# Fitting a minibinder to an ABC transporter domain

The target was an ABC transporter domain-containing protein from Micromonosporaceae, possibly a single domain of it: MGRAARAAKVDAALATVGLADSADAHPWQLSGGMQQRVAIARAVAYEPSVLLMDEPFAAVDAQTRADLEDLVRHLWRQLGVTVLFVTHDIDESVYLGQRVLVLSNRPTVILEDVRIDLPDDRHQLETRSSPQFAKLRRQVYEMIQLAKRATARNYCIR

The starting design was a 63-residue minibinder: MIIAQRDEDLPESARRFFRDEAKEILSLVPLEGDVLEWRVRLSDGEVVTFAFDRRRGRFEDVN

Computed backbone of the complex, before any changes:
């Protein structure tokens, strides 16, 4: 890919994440969720089939995190990219995912593969307040607590 | 961390897995060097294995 074509793809990706006027911004000019948006834009400009996000929003406030979550869902729907999202935030996993894999620690095994039967068109307030969301959140929460309890028991036995 | 991988850069087994709508993840096994081994069942019943290197953020062939 030539330099001009790559620059055009970066500009398009920046526009998709709401940063069209920030293409030449210096790192110290970025604040809040803008750094995450830049990282996402650069990743999607690469035109991937798989996008890994490992705890990408751990350091942002709740409002910014909600906006970034909606961005991720938008990109998933628009680009058809497979997104692997790693998080320990239960609400985030249920809001974002089509499937949530709940993993134990030591040994790592799949405790539950939860299919998220929520509409593809999700909204922070409406979806999160729905009975369906509450049921799924509880299911994931209970499996995570079971995994923690098993790990704690093994540690105490020594 | 946010990492992207294009289809042509994926191992064939991983590419088949991500394109398969009725797939099953059988296990995720940590290996040395921050590598996570994936064992998966495809919709045709075939079990395939590939690795994910967390340090590089890439899916790779096992071995």
């Amino acid at each position: 890919m030539g330099r001009a074509a790559r620059a055009a793809k970066v500009d398009a990706a920046l526009a998709t994440v709401g940063l069209a006027d920030s293409a030449d911004a210096h790192p110290w000019q970025l604040s809040g969720g803008m750094q995450q948006r830049v990282a996402i834009a650069r990743a999607v400009a690469y035109e991937p089939s798989v996008l890994l996000m490992d705890e990408p929003f751990a350091a942002v406030d709740a409002q910014t995190r909600a906006d970034l979550e909606d961005l991720v869902r938008h990109l998933w729907r628009q680009l058809g990219v497979t997104v692997l999202f790693v998080t320990h935030d239960i609400d985030e996993s249920v809001y974002l995912g089509q499937r949530v894999l709940v993993l134990s620690n030591r040994p790592t095994v799949i405790l539950e593969d939860v299919r998220i039967d929520l509409p593809d068109d999700r909204h922070q307030l409406e979806t999160r307040s729905s009975p369906q969301f509450a049921k799924l959140r509880r299911q994931v929460y209970e499996m995570i607590q079971l995994a923690k309890r098993a790990t704690a028991r093994n540690y105490c036995i020594r | 961390m946010i990492i992207a991988q294009r289809d042509e850069d994926l191992p064939e087994s991983a590419r088949r897995f991500f394109r398969d709508e009725a797939k099953e993840i059988l296990s995720l096994v940590p290996l040395e060097g921050d590598v996570l081994e994936w064992r998966v069942r495809l919709s045709d019943g075939e079990v395939v294995t590939f690795a994910f290197d967390r340090r590089r953020g890439r899916f790779e062939d096992v071995n």

The binder's first strand paired with the target's Ser49–Asp54 stretch, while its second lay against target Leu101, Leu103 and Ile110. All structures and binding effects described here were computed, not measured. Each mutant was made from, and compared with, the best design up to that point, called the working design.

## The first and second strands

The first mutant combined Leu28→Val and Glu32→Asp and was predicted to bind more strongly than the starting design. Like leucine, Val28 rested against target Leu103 and Ile110, and neither acid at binder position 32 made a lasting contact. Valine suits strands, which may have helped, but neither substitution was tested alone. Both entered the working design.

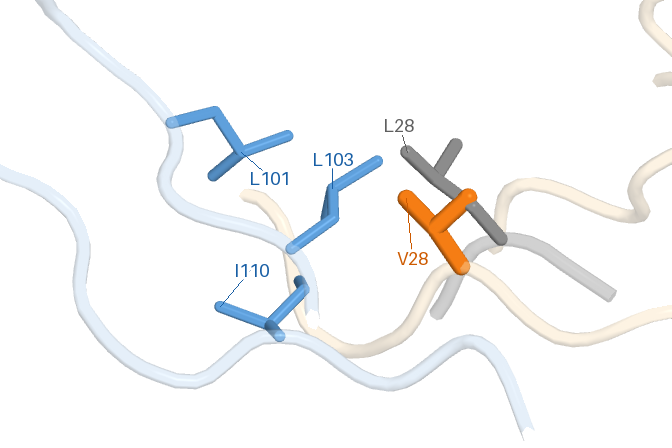
Leu28→Val beside target Leu101, Leu103 and Ile110, with the old side chain gray, the new one orange and target residues blue. These views use one predicted model apiece and draw its polar contacts as dashes; the text follows the consensus of the predictions, so the two can differ.

In the Ser27→Ala mutant, modelled binding was weaker. Both side chains only grazed target Ile110, so the contacts did not explain the loss. Serine stayed.

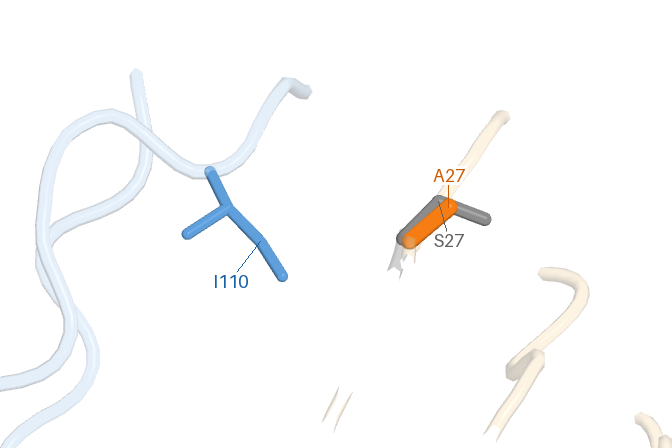
Ser27→Ala near target Ile110.

With Ile3→Arg applied, predicted binding was enhanced. Arginine kept the backbone hydrogen bond to target Leu52 and also lay against that residue, as its long hydrocarbon stem allows. The binder shifted: its Gln5 reached Leu52, its Lys23 traded a hydrogen bond with target Arg99 for one with Trp76, and its Glu24 paired backbones with target Val83. This rearrangement may have mattered more than the local contact. Arg3 was carried forward.

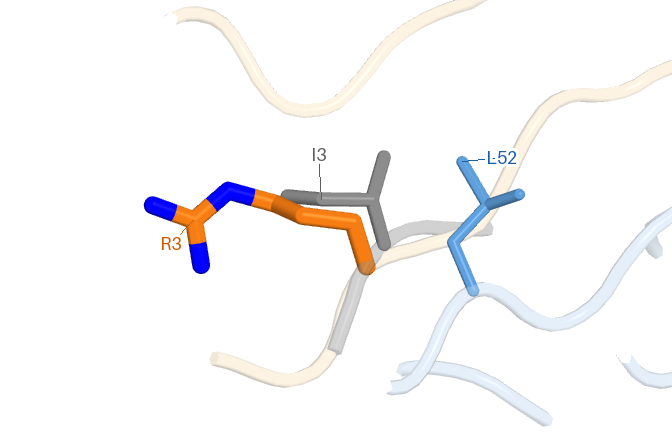
Ile3→Arg beside target Leu52.

With Phe17→Ile and Ser27→Gly in place, the binder was expected to bind far worse. Position 17 lost its faint touch on target Arg99. In the working design's new pose, Ser27 hydrogen-bonded to the backbone of target Ser93 and Gly97 and paired with Arg99 and Leu101. Gly27 merely brushed Ile110 as the binder moved. Glycine lacks a hydroxyl and loosens strands, a plausible cause, though Ile17 may have contributed. Both were dropped.

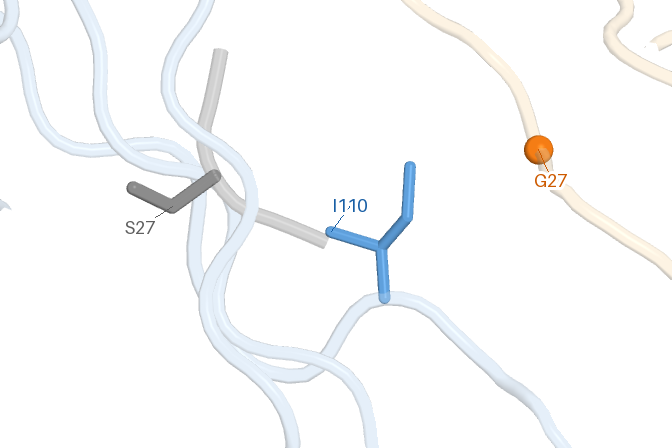
Ser27→Gly near target Ile110, with the old binder laid onto the new pose.

## The third strand and its partners across the interface

Arg39→Glu amounted to a neutral substitution for predicted binding. Arginine had no persistent target contact and glutamate only skimmed target Val109 and Ile110, so charge seemed to matter little here. Arg39 was retained.

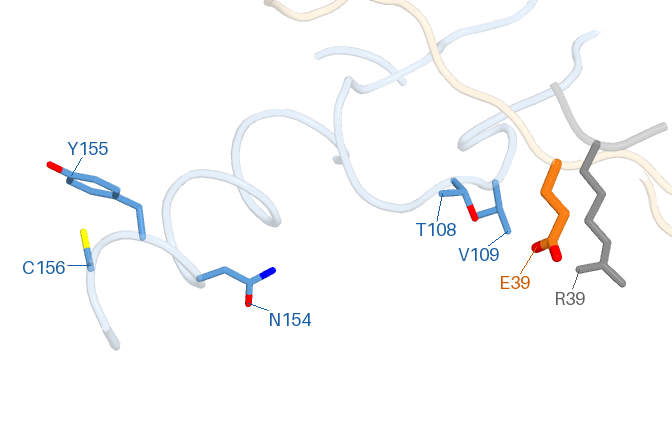
Arg39→Glu with target Thr108, Val109, Asn154, Tyr155 and Cys156.

For Arg3→Leu with Lys23→Gln, the prediction was a large loss of affinity. Leu3 kept only the backbone bond to target Leu52, and Gln23 bonded to target Arg99 instead of Trp76. The pose moved, breaking binder Glu24's pairing with Val83. This resembled the earlier Ile3 arrangement, but either substitution could have caused it. Neither was kept.

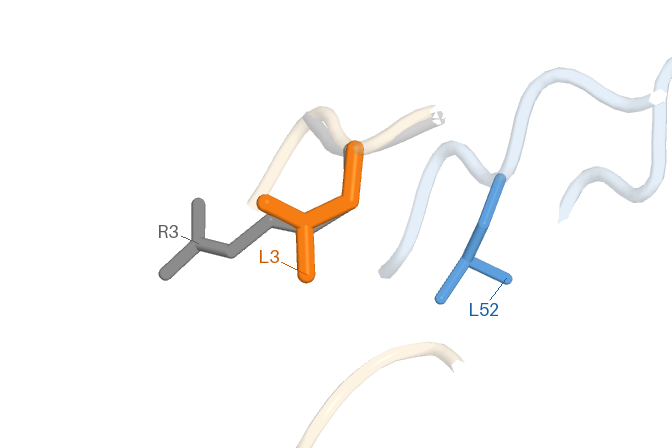
Arg3→Leu beside target Leu52.

The Arg3→Glu mutant was computed to bind about as strongly as the working design. Glutamate preserved both the backbone bond and the packing against target Leu52. Since opposite charges served equally, a long side chain with a polar tip was probably what suited this position. Arg3 remained.

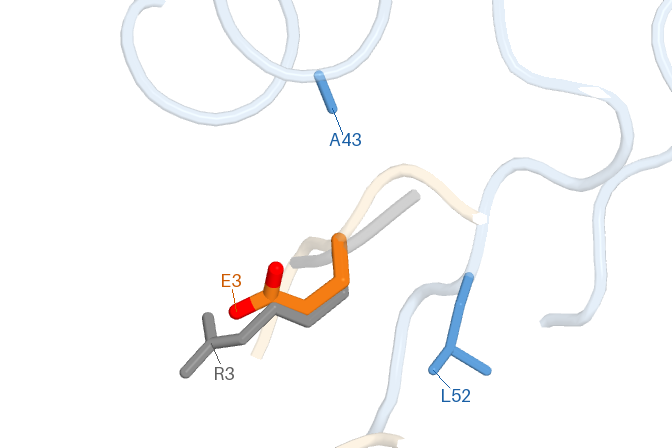
Arg3→Glu with target Ala43 and Leu52.

In the mutant carrying Ile25→His and Glu37→Asp, predicted binding was much weaker. Ile25 had nestled among target Arg73, Trp76, Val83, Leu96 and Gly97. Histidine lost Arg73 but gained a hydrogen bond to the Leu96 backbone, while the shorter Asp37 no longer reached target Val109. A polar ring may have fitted the largely hydrophobic pocket poorly, though the two effects could not be separated. The pair was discarded.

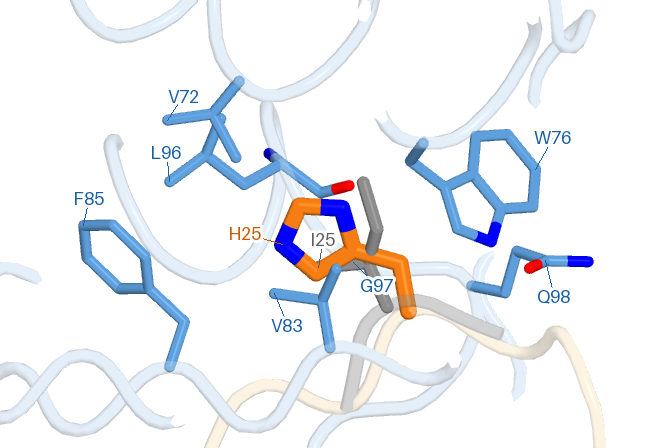
Ile25→His among target Val72, Trp76, Val83, Phe85, Leu96, Gly97 and Gln98.

With Val40→Leu applied, binding was predicted to be reduced. Neither residue touched the target consistently, yet the pose shifted and binder Lys23 left target Trp76 for the like-charged Arg99. The effect was presumably indirect, perhaps through the binder's own packing. Valine stayed.

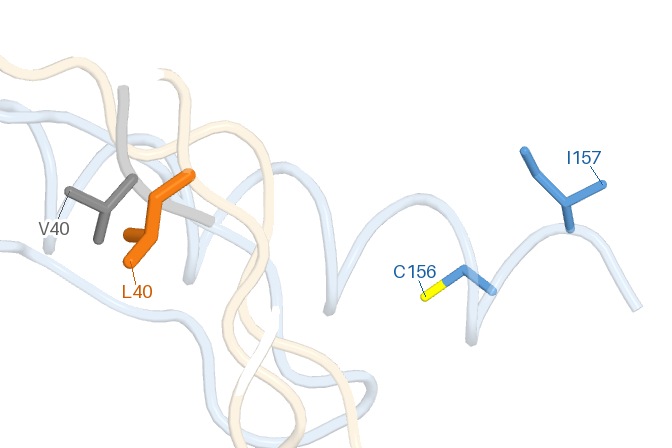
Val40→Leu with target Cys156 and Ile157.

With Ile25→Leu in place, the model again indicated worse binding. Leucine lay on target Leu101 and Ile110 instead of in the Trp76 pocket, and the backbone pairing with target Gln98 disappeared as the binder moved. The two residues are isomers, so isoleucine's branching next to the backbone, which favors strands, probably mattered beyond hydrophobicity alone. Ile25 was kept.

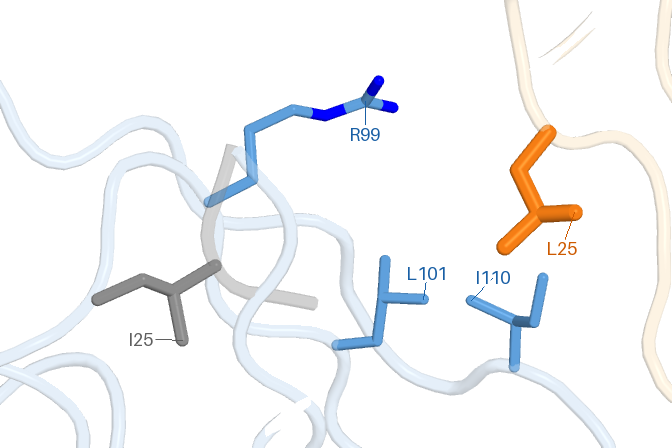
Ile25→Leu with target Arg99, Leu101 and Ile110, the old binder laid onto the new pose.

## The N-terminal strand, helix and loops

Ile2→Gln with Lys23→Tyr was a severe downgrade to predicted binding. Ile2 had sat among target Ala39, Ile40, Met53 and Pro56, and Lys23 had bonded to Trp76. The mutant could not be placed reliably, so its contacts were unknown. An amide in that greasy patch was one possible cause, and the bulky tyrosine another. Both were rejected.

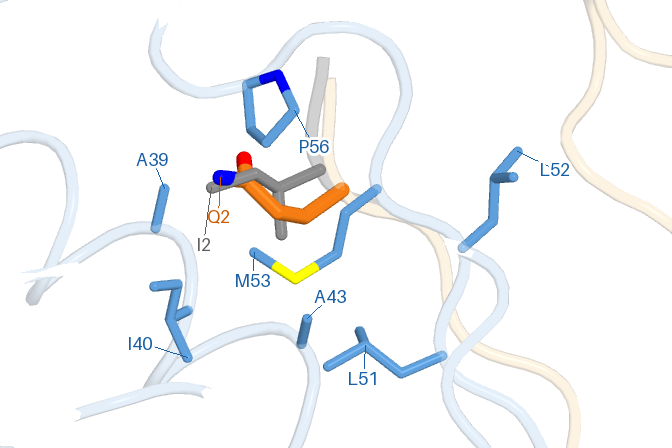
Ile2→Gln with target Ala39, Ile40, Ala43, Leu51, Leu52, Met53 and Pro56.

For Glu21→Asn, the predicted outcome was a gain of affinity. Glutamate had made no stable contact from the binder's helix, whereas asparagine hydrogen-bonded to target Arg99. The shorter amide apparently had the better geometry, despite giving up a complementary charge. Binder Phe18 also moved from target Thr82 to Leu84, and binder Glu37 gained a hydrogen bond to Thr108. Asn21 joined the working design.

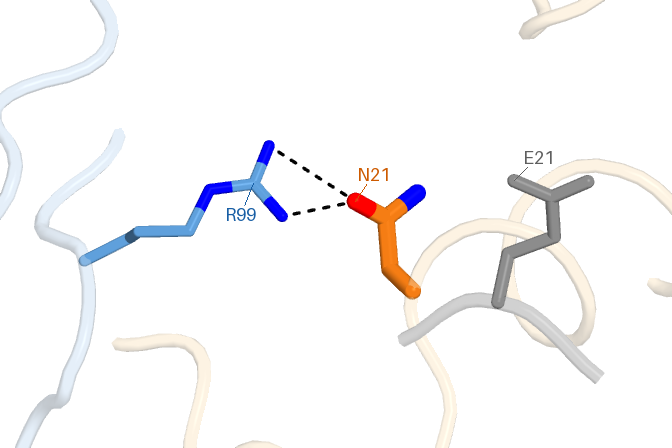
Glu21→Asn beside target Arg99.

The mutant combining Met1→Phe and Asp7→Phe was predicted to bind more weakly. Phe1 kept the backbone bond to target Asp54 and added packing on Leu52 and Asp54. Phe7 leaned on target Ser49 but could not make aspartate's side-chain hydrogen bond to it. The added packing may not have repaid that loss, although neither substitution was isolated. Both were set aside.

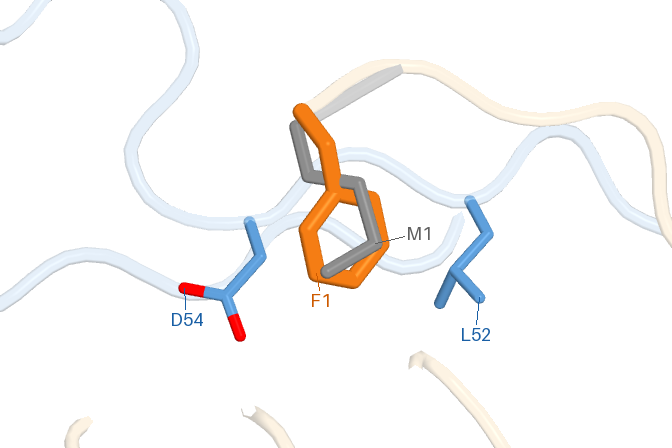
Met1→Phe with target Leu52 and Asp54.

In the Gln5→Phe mutant, computed binding was about as strong as before. The backbone pairing with target Ser49 and Val50 survived, and the ring touched Leu52 but not Val50. Binder Arg6 and Asp9 picked up contacts with target Tyr46, without net benefit. This position seemed to work mainly through its backbone, and Gln5 stayed.

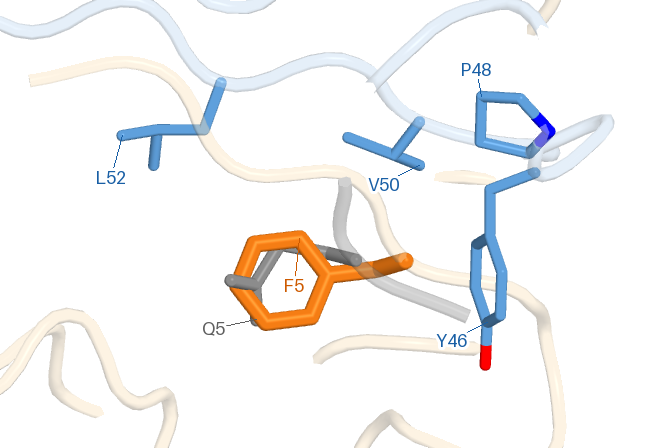
Gln5→Phe with target Tyr46, Pro48, Val50 and Leu52.

With Arg54→Ala applied to the binder, predicted binding was sharply reduced. Arginine had formed salt bridges with target Asp54 and Glu55, which alanine could not do. The pose shifted and binder Asn21 lost Arg99, suggesting that the charge pairing helped position the whole binder. Arg54 was retained.

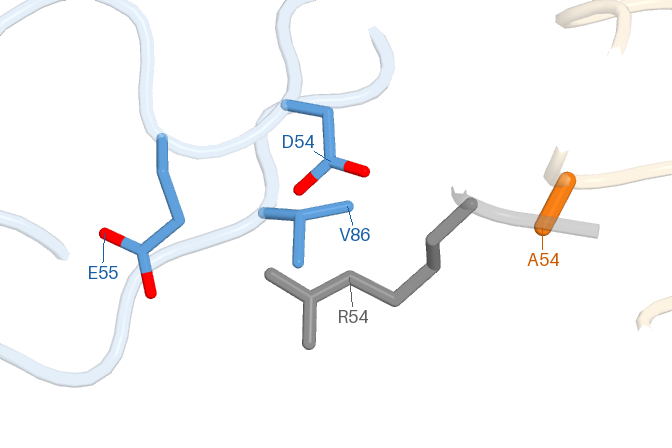
Binder Arg54→Ala with target Asp54, Glu55 and Val86.

With Ala4→Glu and Leu36→Phe in place, the binder was expected to bind worse. Glu4 met the same target residues as alanine, Ala43, Tyr46 and Pro48, but brought a charge to a mostly nonpolar surface. Phe36 kept target Leu103 and added Thr108, while binder Glu37 lost its hydrogen bond to that threonine. Either could have been costly, and neither was adopted.

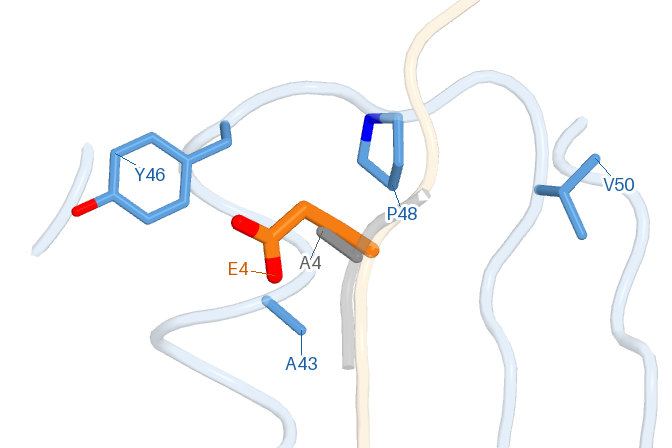
Ala4→Glu with target Ala43, Tyr46, Pro48 and Val50.

## The whole interface

The best design carried Ile3→Arg, Glu21→Asn, Leu28→Val and Glu32→Asp. It was predicted to bind far better than the starting design, with a confidently modelled interface.

Its sequence was: MIRAQRDEDLPESARRFFRDNAKEILSVVPLDGDVLEWRVRLSDGEVVTFAFDRRRGRFEDVN

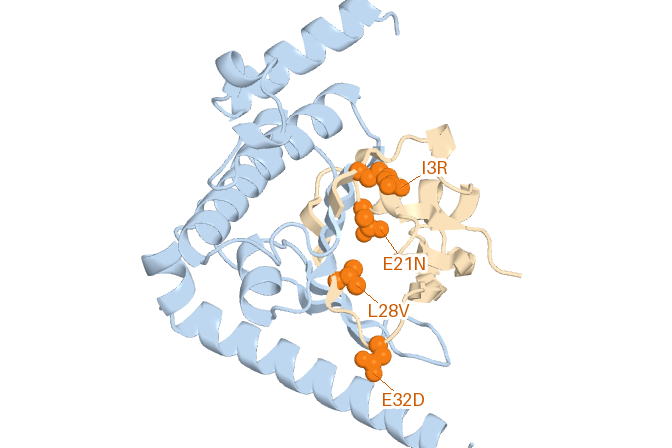
The final complex, with the target pale blue, the binder pale orange and side chains that differ from the start as orange spheres.

The predictions favored a binder that paired backbones with the target in two places: residues 1–5 along target Ser49–Asp54, and residues 24–29 between the target's Val83–Thr87 and Gln98–Leu101 segments. They favored Ile25 in the Trp76 pocket, a small hydroxyl-bearing serine at 27, Asn21 toward target Arg99, and Arg54 against the target's acidic Asp54 and Glu55. Position 3 suited a long polar residue of either charge, while positions 5 and 39 tolerated the changes tried.

Less certainly, since they were changed only in pairs, the predictions favored nonpolar Ile2, Ala4 and Val28, along with Asp7 and Lys23. They argued against trimming Ser27 or Arg54, putting polar groups into the hydrophobic pockets, and assuming that leucine could stand in for Ile25 or Val40.